# Designing a minibinder against a Halobacteriales thioesterase

The target was an HGG motif-containing thioesterase from Halobacteriales: MDPVELFNEMPFTRLLGIELTAAEDGHAEGRLHVTDDHTTNPETGVVHGGATFALADSVGDAAVVSLAGELVPTIDMRIDYLAPATTDVYAVADVLRDGGSLAVTEVELFDDSETHVATAHGVYKTDGASEANVWQGDAQTSGSESR

The starting minibinder had 66 residues: SIELKSYDPNPQPRIVQLKNGRIRILYKFRAIDLDGNNVLVFLNIVIYRDDDGDLVVKVRVRVIKI

Backbone model:
């Protein structure tokens, strides 16, 4: 499974205007295509921190998925907003630790001028157990079907 | 420009063991670019042996203004 395709085909990623551009070896990159709907105030054009947060989580998650080979839930994410963003926002994520049950990521976010607008750290559950448990709905059908 | 002056003359790399035996080395350090901007330099190196046994080194560099 290509993590870039996985995330870019996800309805939520498309809803928010998030685009994953790379995801390999615990490294991922992405972009938020900013519109007025992402801003706190259309007069200033400042991107809402929630949109920046969603980009950070998506790209950090993709970095973990590139190692895990399957979707993983977010346990926690902490973000520090360092400067206002008034352009598209870009994110670069790297896995810092890939333990048996948890993975830790660091995400750096910047604008079109490459100004550092935020830094984030995420924790994802990677318990790695492929037991048929309540979370997976057990073996998905072989034909990845949707209705 | 390529030329940077490091604020941290001896940054400590973070070494991450990836699946399939690949190793990632992360360097993150502050510097000043040629225009005088404070920047954060992000260096991501992945090292592994390919199917032929040859050593492969992938390097990504990102520089962002702070």
């Amino acid at each position: 499974m290509d993590p870039v395709e996985l995330f870019n085909e996800m309805p939520f990623t498309r809803l928010l205007g998030i685009e994953l551009t790379a995801a390999e070896d615990g490294h991922a990159e992405g972009r938020l295509h900013v519109t007025d709907d992402h801003t706190t105030n259309p007069e200033t054009g400042v991107v809402h921190g929630g949109a920046t947060f969603a980009l950070a989580d998506s790209v950090g998650d993709a970095a973990v998925v590139s190692l895990a080979g399957e979707l993983v839930p977010t346990i926690d994410m902490r973000i520090d907003y360092l400067a206002p963003a008034t352009t598209d926002v870009y994110a670069v994520a790297d896995v810092l630790r890939d333990g048996g049950s948890l993975a830790v990521t660091e995400v750096e976010l910047f604008d079109d001028s490459e100004t550092h607008v935020a830094t984030a750290h995420g924790v994802y559950k990677t318990d790695g157990a492929s037991e048929a448990n309540v979370w997976q709905g057990d073996a998905q059908t072989s034909g990845s079907e949707s209705r | 420009s390529i030329e940077l002056k490091s604020y941290d003359p001896n940054p400590q790399p973070r070494i991450v063991q990836l699946k399939n035996g690949r190793i990632r080395i992360l360097y993150k350090f502050r510097a000043i670019d040629l225009d005088g901007n404070n920047v954060l330099v992000f260096l991501n190196i992945v090292i592994y042996r390919d199917d032929d046994g040859d050593l492969v080194v992938k390097v990504r560099v990102r520089v962002i203004k702070i």

The site lay mostly on the target's strands, where acidic E24, E29, D94, D98, E106 and E108 mingled with hydrophobic V92, L96 and F110. The target also presented D25 and H116 in loops and L67 in a helix. The binder faced this surface mainly with four strands.

All structures and outcomes here were computed, and no estimated effect on binding was tested experimentally. Each round mutated the template, meaning the best design so far.

## Round 1: V16K+R22I

V16K+R22I lowered predicted affinity. Binder V16, in strand 1, had rested against target L96, while R22, in strand 2, had formed a salt bridge with target D25. The variant could not be placed reliably, so its contacts were unknown. Either putting a charge beside leucine or removing one beside aspartate could have hurt.

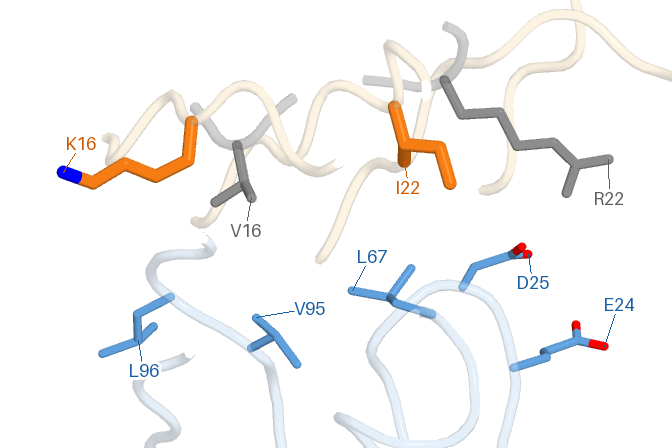
V16K+R22I near target D25 and L96, with old side chains gray, new ones orange and target residues blue. Dashes in these pictures mark polar contacts in a single prediction; only those that persist from model to model count as bonds in the text.

## Round 2: L18Y+K19V+R22Y

With L18Y+K19V+R22Y, predicted affinity was lower. Binder L18 had touched target D25 and L67, and loop residue K19 had hydrogen-bonded to the target backbone at L67. No dependable binding arrangement emerged. The added bulk or the lost positive charges, including the partner of target D25, may have been responsible.

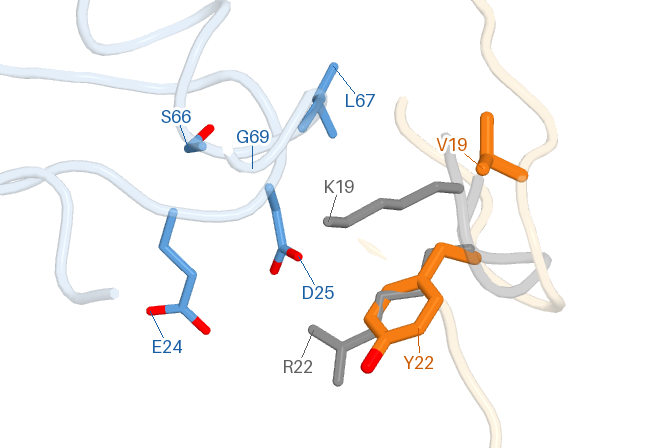
K19V+R22Y near target D25 and L67, with the variant laid onto the template's pose.

## Round 3: F42Y+K58L

Predicted affinity fell with F42Y+K58L. Binder F42, in strand 3, had made no persistent contact, whereas K58, in strand 4, had paired with target E24. Leucine cannot form that salt bridge, but the variant's placement was uncertain and the tyrosine could also have contributed.

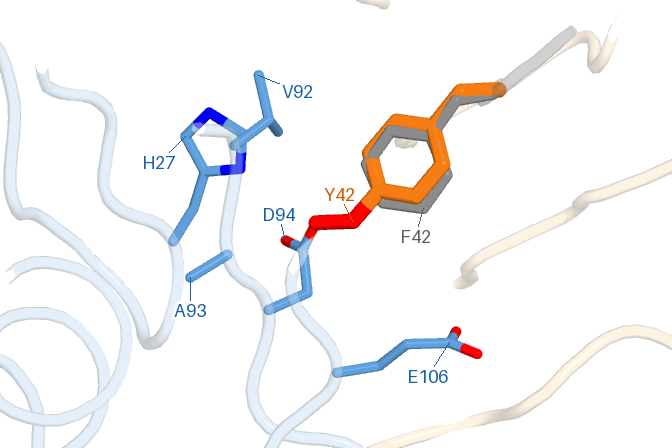
F42Y with target V92, D94 and E106.

## Round 4: R22I+K65Y

R22I+K65Y gave lower predicted affinity, with no trustworthy model of the complex. Binder K65, in strand 4, had made backbone hydrogen bonds with target E114 and H116. Tyrosine could in principle keep those, so the loss of charge opposite target D25 was the simpler, though unproven, explanation.

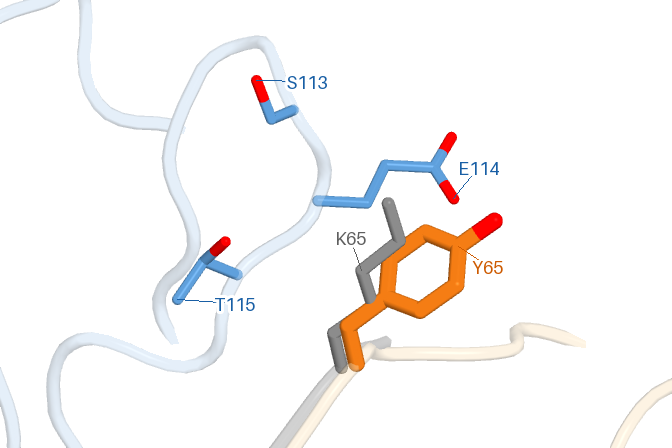
K65Y beside target S113, E114 and T115.

## Round 5: R14L+R24Y

The R14L+R24Y variant had lower predicted affinity. Binder R14 had leaned on target L96, while binder R24 had formed a salt bridge with target D94 and hydrogen bonds to the target backbone at D25, G26 and V95. The new contacts were unresolved. A rigid ring may have fitted poorly, or the reduced positive charge may have mattered.

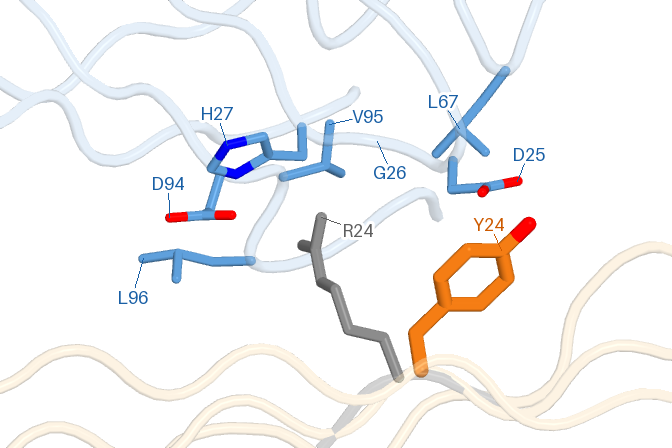
R24Y with target D25, G26, D94 and V95.

## Round 6: L26M+I64H

L26M+I64H reduced predicted affinity. Binder L26, in strand 2, had lain against target D94, and I64, in strand 4, against target F110 and H116. Polar histidine may have suited those rings less well than isoleucine, although the variant's position was too uncertain to tell.

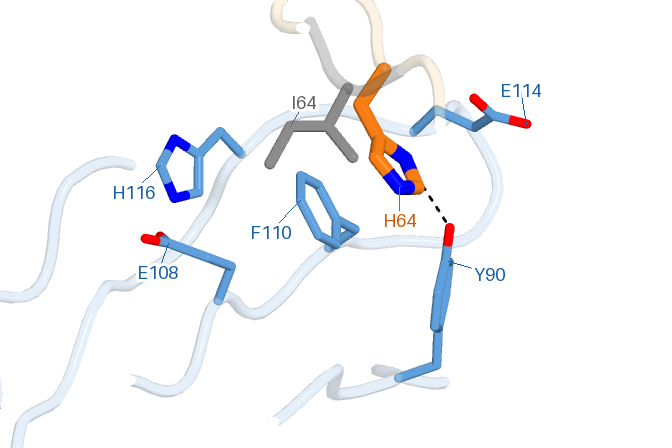
I64H near target F110 and H116.

## Round 7: R22K+V63A

R22K+V63A raised predicted affinity and became the template. Binder K22 preserved the salt bridge with target D25, and A63, like the valine, only grazed target E114. Elsewhere, binder K19 exchanged its hydrogen bond to target L67 for a backbone hydrogen bond, packing and a salt bridge with target D98. That shift may explain the gain, but neither mutation was tested alone.

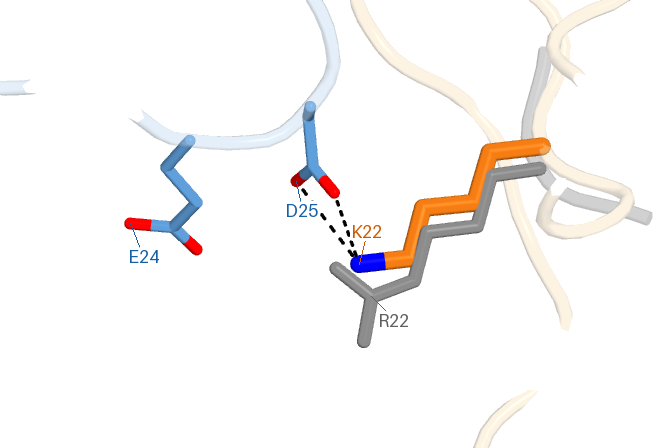
R22K beside target E24 and D25.

## Round 8: V16A+Q17A+L40W

Predicted affinity was far lower with V16A+Q17A+L40W. Binder V16 had sat against target L96, while Q17 and L40 had only brushed target D98 and H116, respectively. No reliable complex was obtained. Alanine may have covered target L96 poorly, or tryptophan may have crowded strand 3 of the binder.

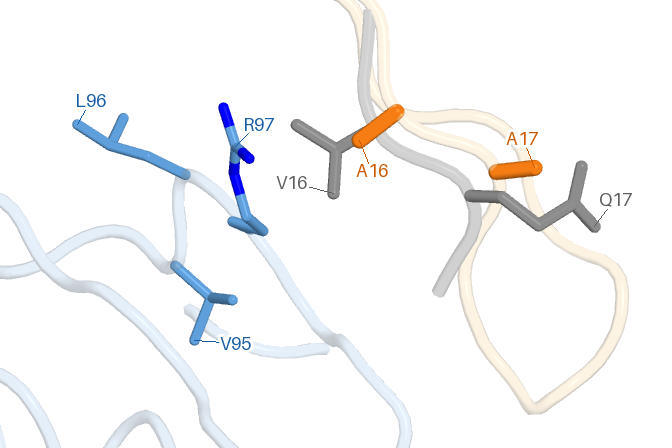
V16A+Q17A near target V95, L96 and R97, with the variant superimposed on the template's pose.

## Round 9: K22N+L40Q

K22N+L40Q sharply lowered predicted affinity and left the binding geometry unclear. Short, neutral asparagine could not reproduce the salt bridge from binder K22 to target D25, a likely cost given the earlier uncharged replacements. Making binder L40 polar could also have hurt, despite its marginal contact with target H116.

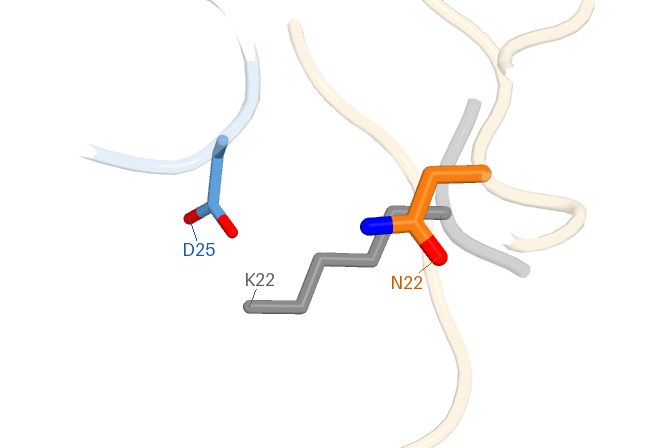
K22N with target D25.

## Round 10: K19R+F42L

Predicted affinity was higher with K19R+F42L, and both mutations entered the template. Binder R19 kept the lysine's interactions with target D98, reached target L67 and hydrogen-bonded to the backbone of target G99. Binder L42 touched target E108, as F42 had in the preceding template. Arginine's broad, donor-rich head plausibly anchored the loop better, though leucine may have contributed.

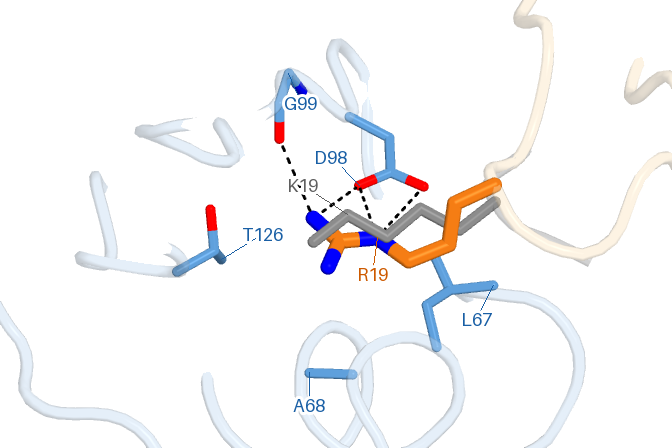
K19R with target L67, D98 and G99.

## Round 11: R19K+R60K

R19K+R60K led to lower predicted affinity. Binder K19 still engaged target D98 and G99 but lost target L67. In strand 4, binder R60 had paired with target E24 and rested on target H27, whereas K60 merely skimmed that histidine. Both swaps conserved charge, suggesting that arginine's reach or shape mattered at one or both positions.

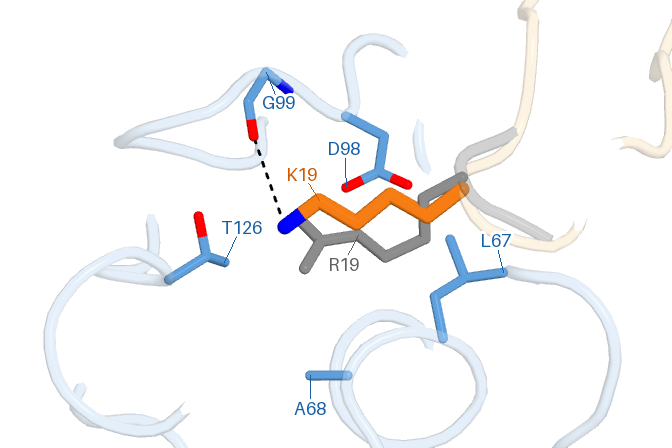
R19K near target L67, D98 and G99.

## Round 12: K22R+R62V

For K22R+R62V, predicted affinity came out lower. Binder R22 formed salt bridges with target E24 and D25. Binder V62 stayed against target V92 and F110 but gave up the bridge to target E29, which binder R60 picked up. Despite some new packing elsewhere, binder V16 lost target L96, and binder R19 lost hydrogen bonds to target D98 and G99. These losses may have outweighed the gains.

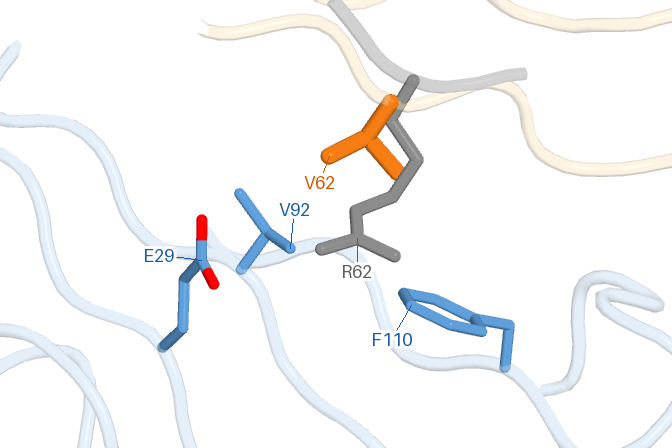
R62V with target E29, V92 and F110.

## Round 13: I32T+N38P

I32T+N38P left predicted affinity about the same, and the template was retained. These binder positions, in strands 2 and 3, made no lasting target contact before or after, which probably explains why even proline was tolerated.

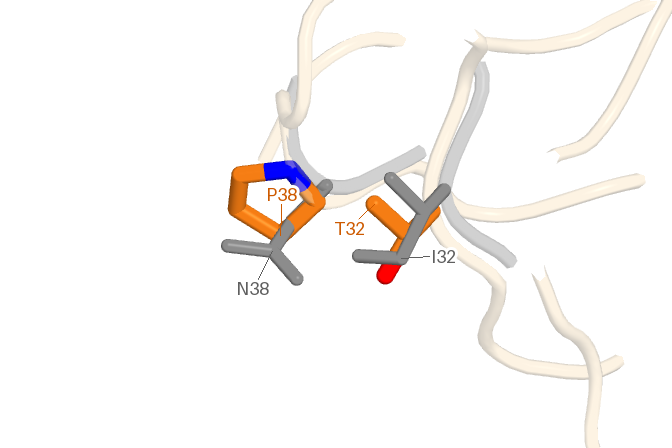
I32T+N38P, with no target residue close enough to draw.

## Round 14: R60E+K65E

R60E+K65E lowered predicted affinity. Binder E60 lost the arginine's contacts with target E24 and H27 and sat near the like charge of target E29. Binder E65 kept its backbone bonds, while binder R24 lost hydrogen bonds to target G26 and V95. Repulsion from the acidic surface was a reasonable explanation.

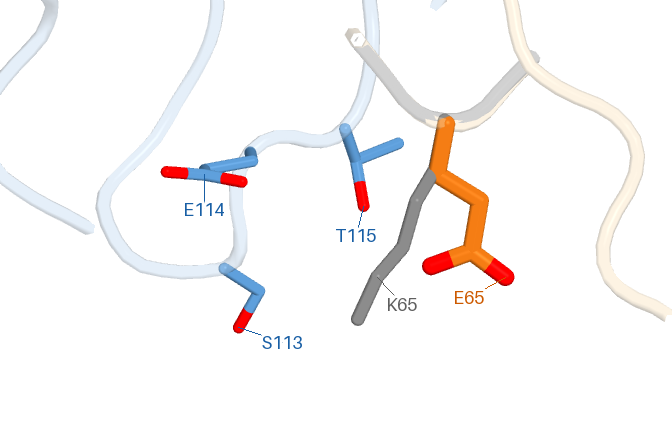
K65E beside target S113, E114 and T115.

## Round 15: L42H+N44H

With L42H+N44H, predicted affinity was much lower. In strand 3, binder H42 still touched target E108. Binder N44 had hydrogen-bonded to target H27 and D94, whereas H44 simply lay against that aspartate. Neighboring histidines may have fitted awkwardly, but the contacts did not fully explain so large a drop.

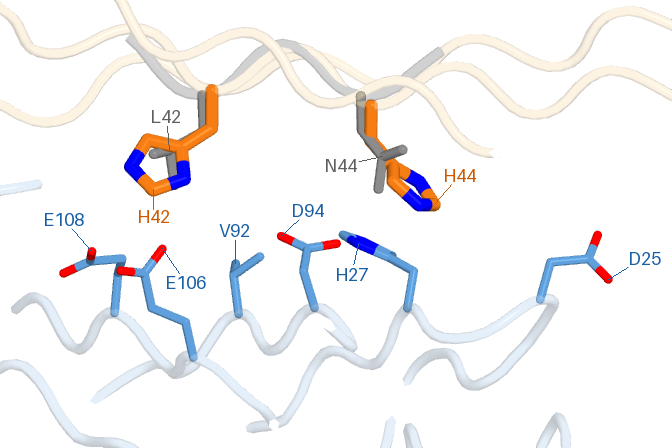
L42H+N44H with target H27, D94 and E108.

## Round 16: R14K+R24S+L34P

R14K+R24S+L34P produced higher predicted affinity and was carried forward. Binder K14 remained against target L96, and loop position 34 still had no stable contact. Binder S24 lost the arginine's whole network, including the salt bridge to target D94, and binder N44 lost its hydrogen bonds too. The contacts did not explain the gain, but those interactions were evidently dispensable in this combination.

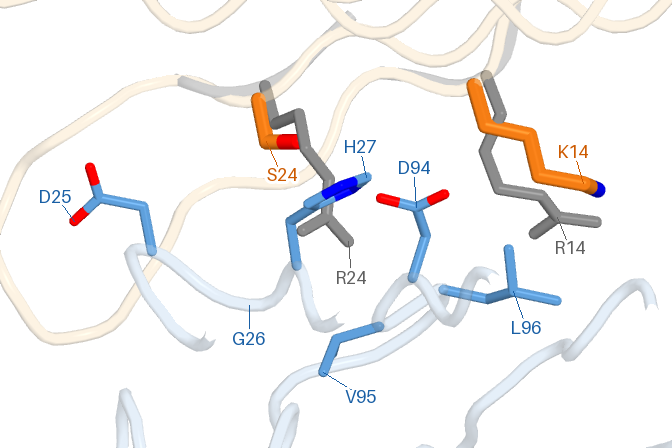
R14K+R24S near target D25, D94 and L96.

## Round 17: Q17F+D51E

Predicted affinity rose with Q17F+D51E, making this variant the template. Binder F17, like the glutamine, scarcely reached target D98, and loop position 51 had no consistent contact before or after. A hydrogen bond appeared between binder Y7 and target H116, so the benefit may have been indirect.

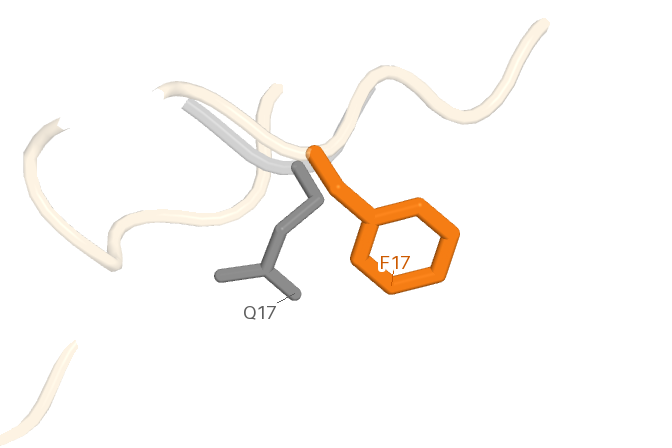
Q17F, with no target residue near enough to show.

## Round 18: I2K+R19Y

I2K+R19Y made predicted affinity far lower. Binder Y19 kept packing and a backbone hydrogen bond with target D98, but lost the salt bridge and the contacts with target L67 and G99. In the binder's helix, position 2 lost its faint contact with target R78, and Y7 its hydrogen bond to target H116. Removing the loop's positive charge probably contributed.

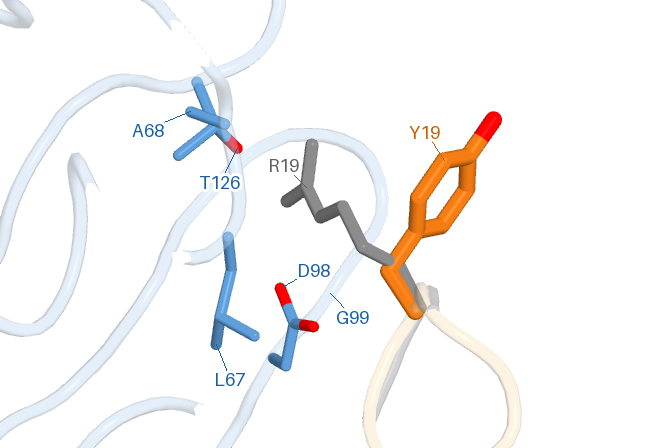
R19Y with target L67, D98 and G99.

## Round 19: I2M+L26Y

Predicted affinity was lower with I2M+L26Y. Binder Y26 kept the leucine's contacts with target D94 and L96 and added a hydrogen bond to target E106. However, binder M2 no longer brushed target R78, and binder Y7 again lost its bond to target H116. Both replacements of I2 coincided with that loss, hinting that isoleucine helped position the helix.

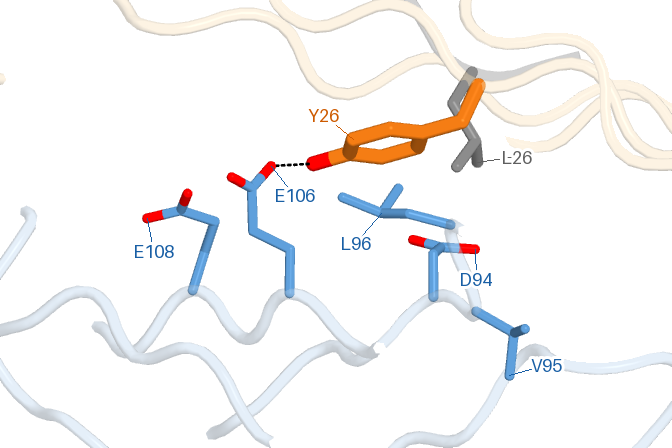
L26Y near target D94, L96 and E106.

## The resulting design

The best design came from round 17, with far higher predicted affinity than the start and a confidently modeled interface. It carried R14K+Q17F+K19R+R22K+R24S+L34P+F42L+D51E+V63A.

Its sequence was: SIELKSYDPNPQPKIVFLRNGKISILYKFRAIDPDGNNVLVLLNIVIYRDEDGDLVVKVRVRAIKI

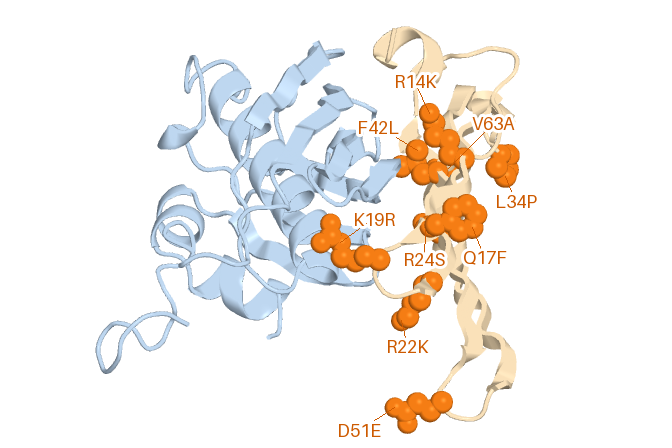
The whole final complex, with the target pale blue, the binder pale orange and side chains that differ from the start as orange spheres.

## What this target wants from a binder

The predictions favored positive side chains matched to the target's acids. On the binder, R19 met target D98, K22 met target D25, and K28 met target E106 and E108. Along binder strand 4, K58, R60 and R62 covered target E24, D25 and E29. Shape appeared to matter alongside charge, with arginine preferred at 19 and 60 and lysine at 22. Because mutations always came in groups, these preferences remained inferences.

The favored models also kept close packing between the charges. Binder K14, V16 and L26 covered target L96, binder L18 met target L67, binder L42 met target E108, and binder I64 lay against target F110 and H116. That histidine also contacted binder Y7 and I66. Binder position 65 bonded to target E114 and H116 through its backbone.

The predictions argued against uncharged residues at binder positions 19 and 22, acids along strand 4, paired histidines at 42 and 44, and possibly replacing I2. They did not simply reward extra polar contacts: a design with small serine at binder position 24 was favored despite losing a hydrogen-bond network, while one with tyrosine at 26 was disfavored despite its new bond.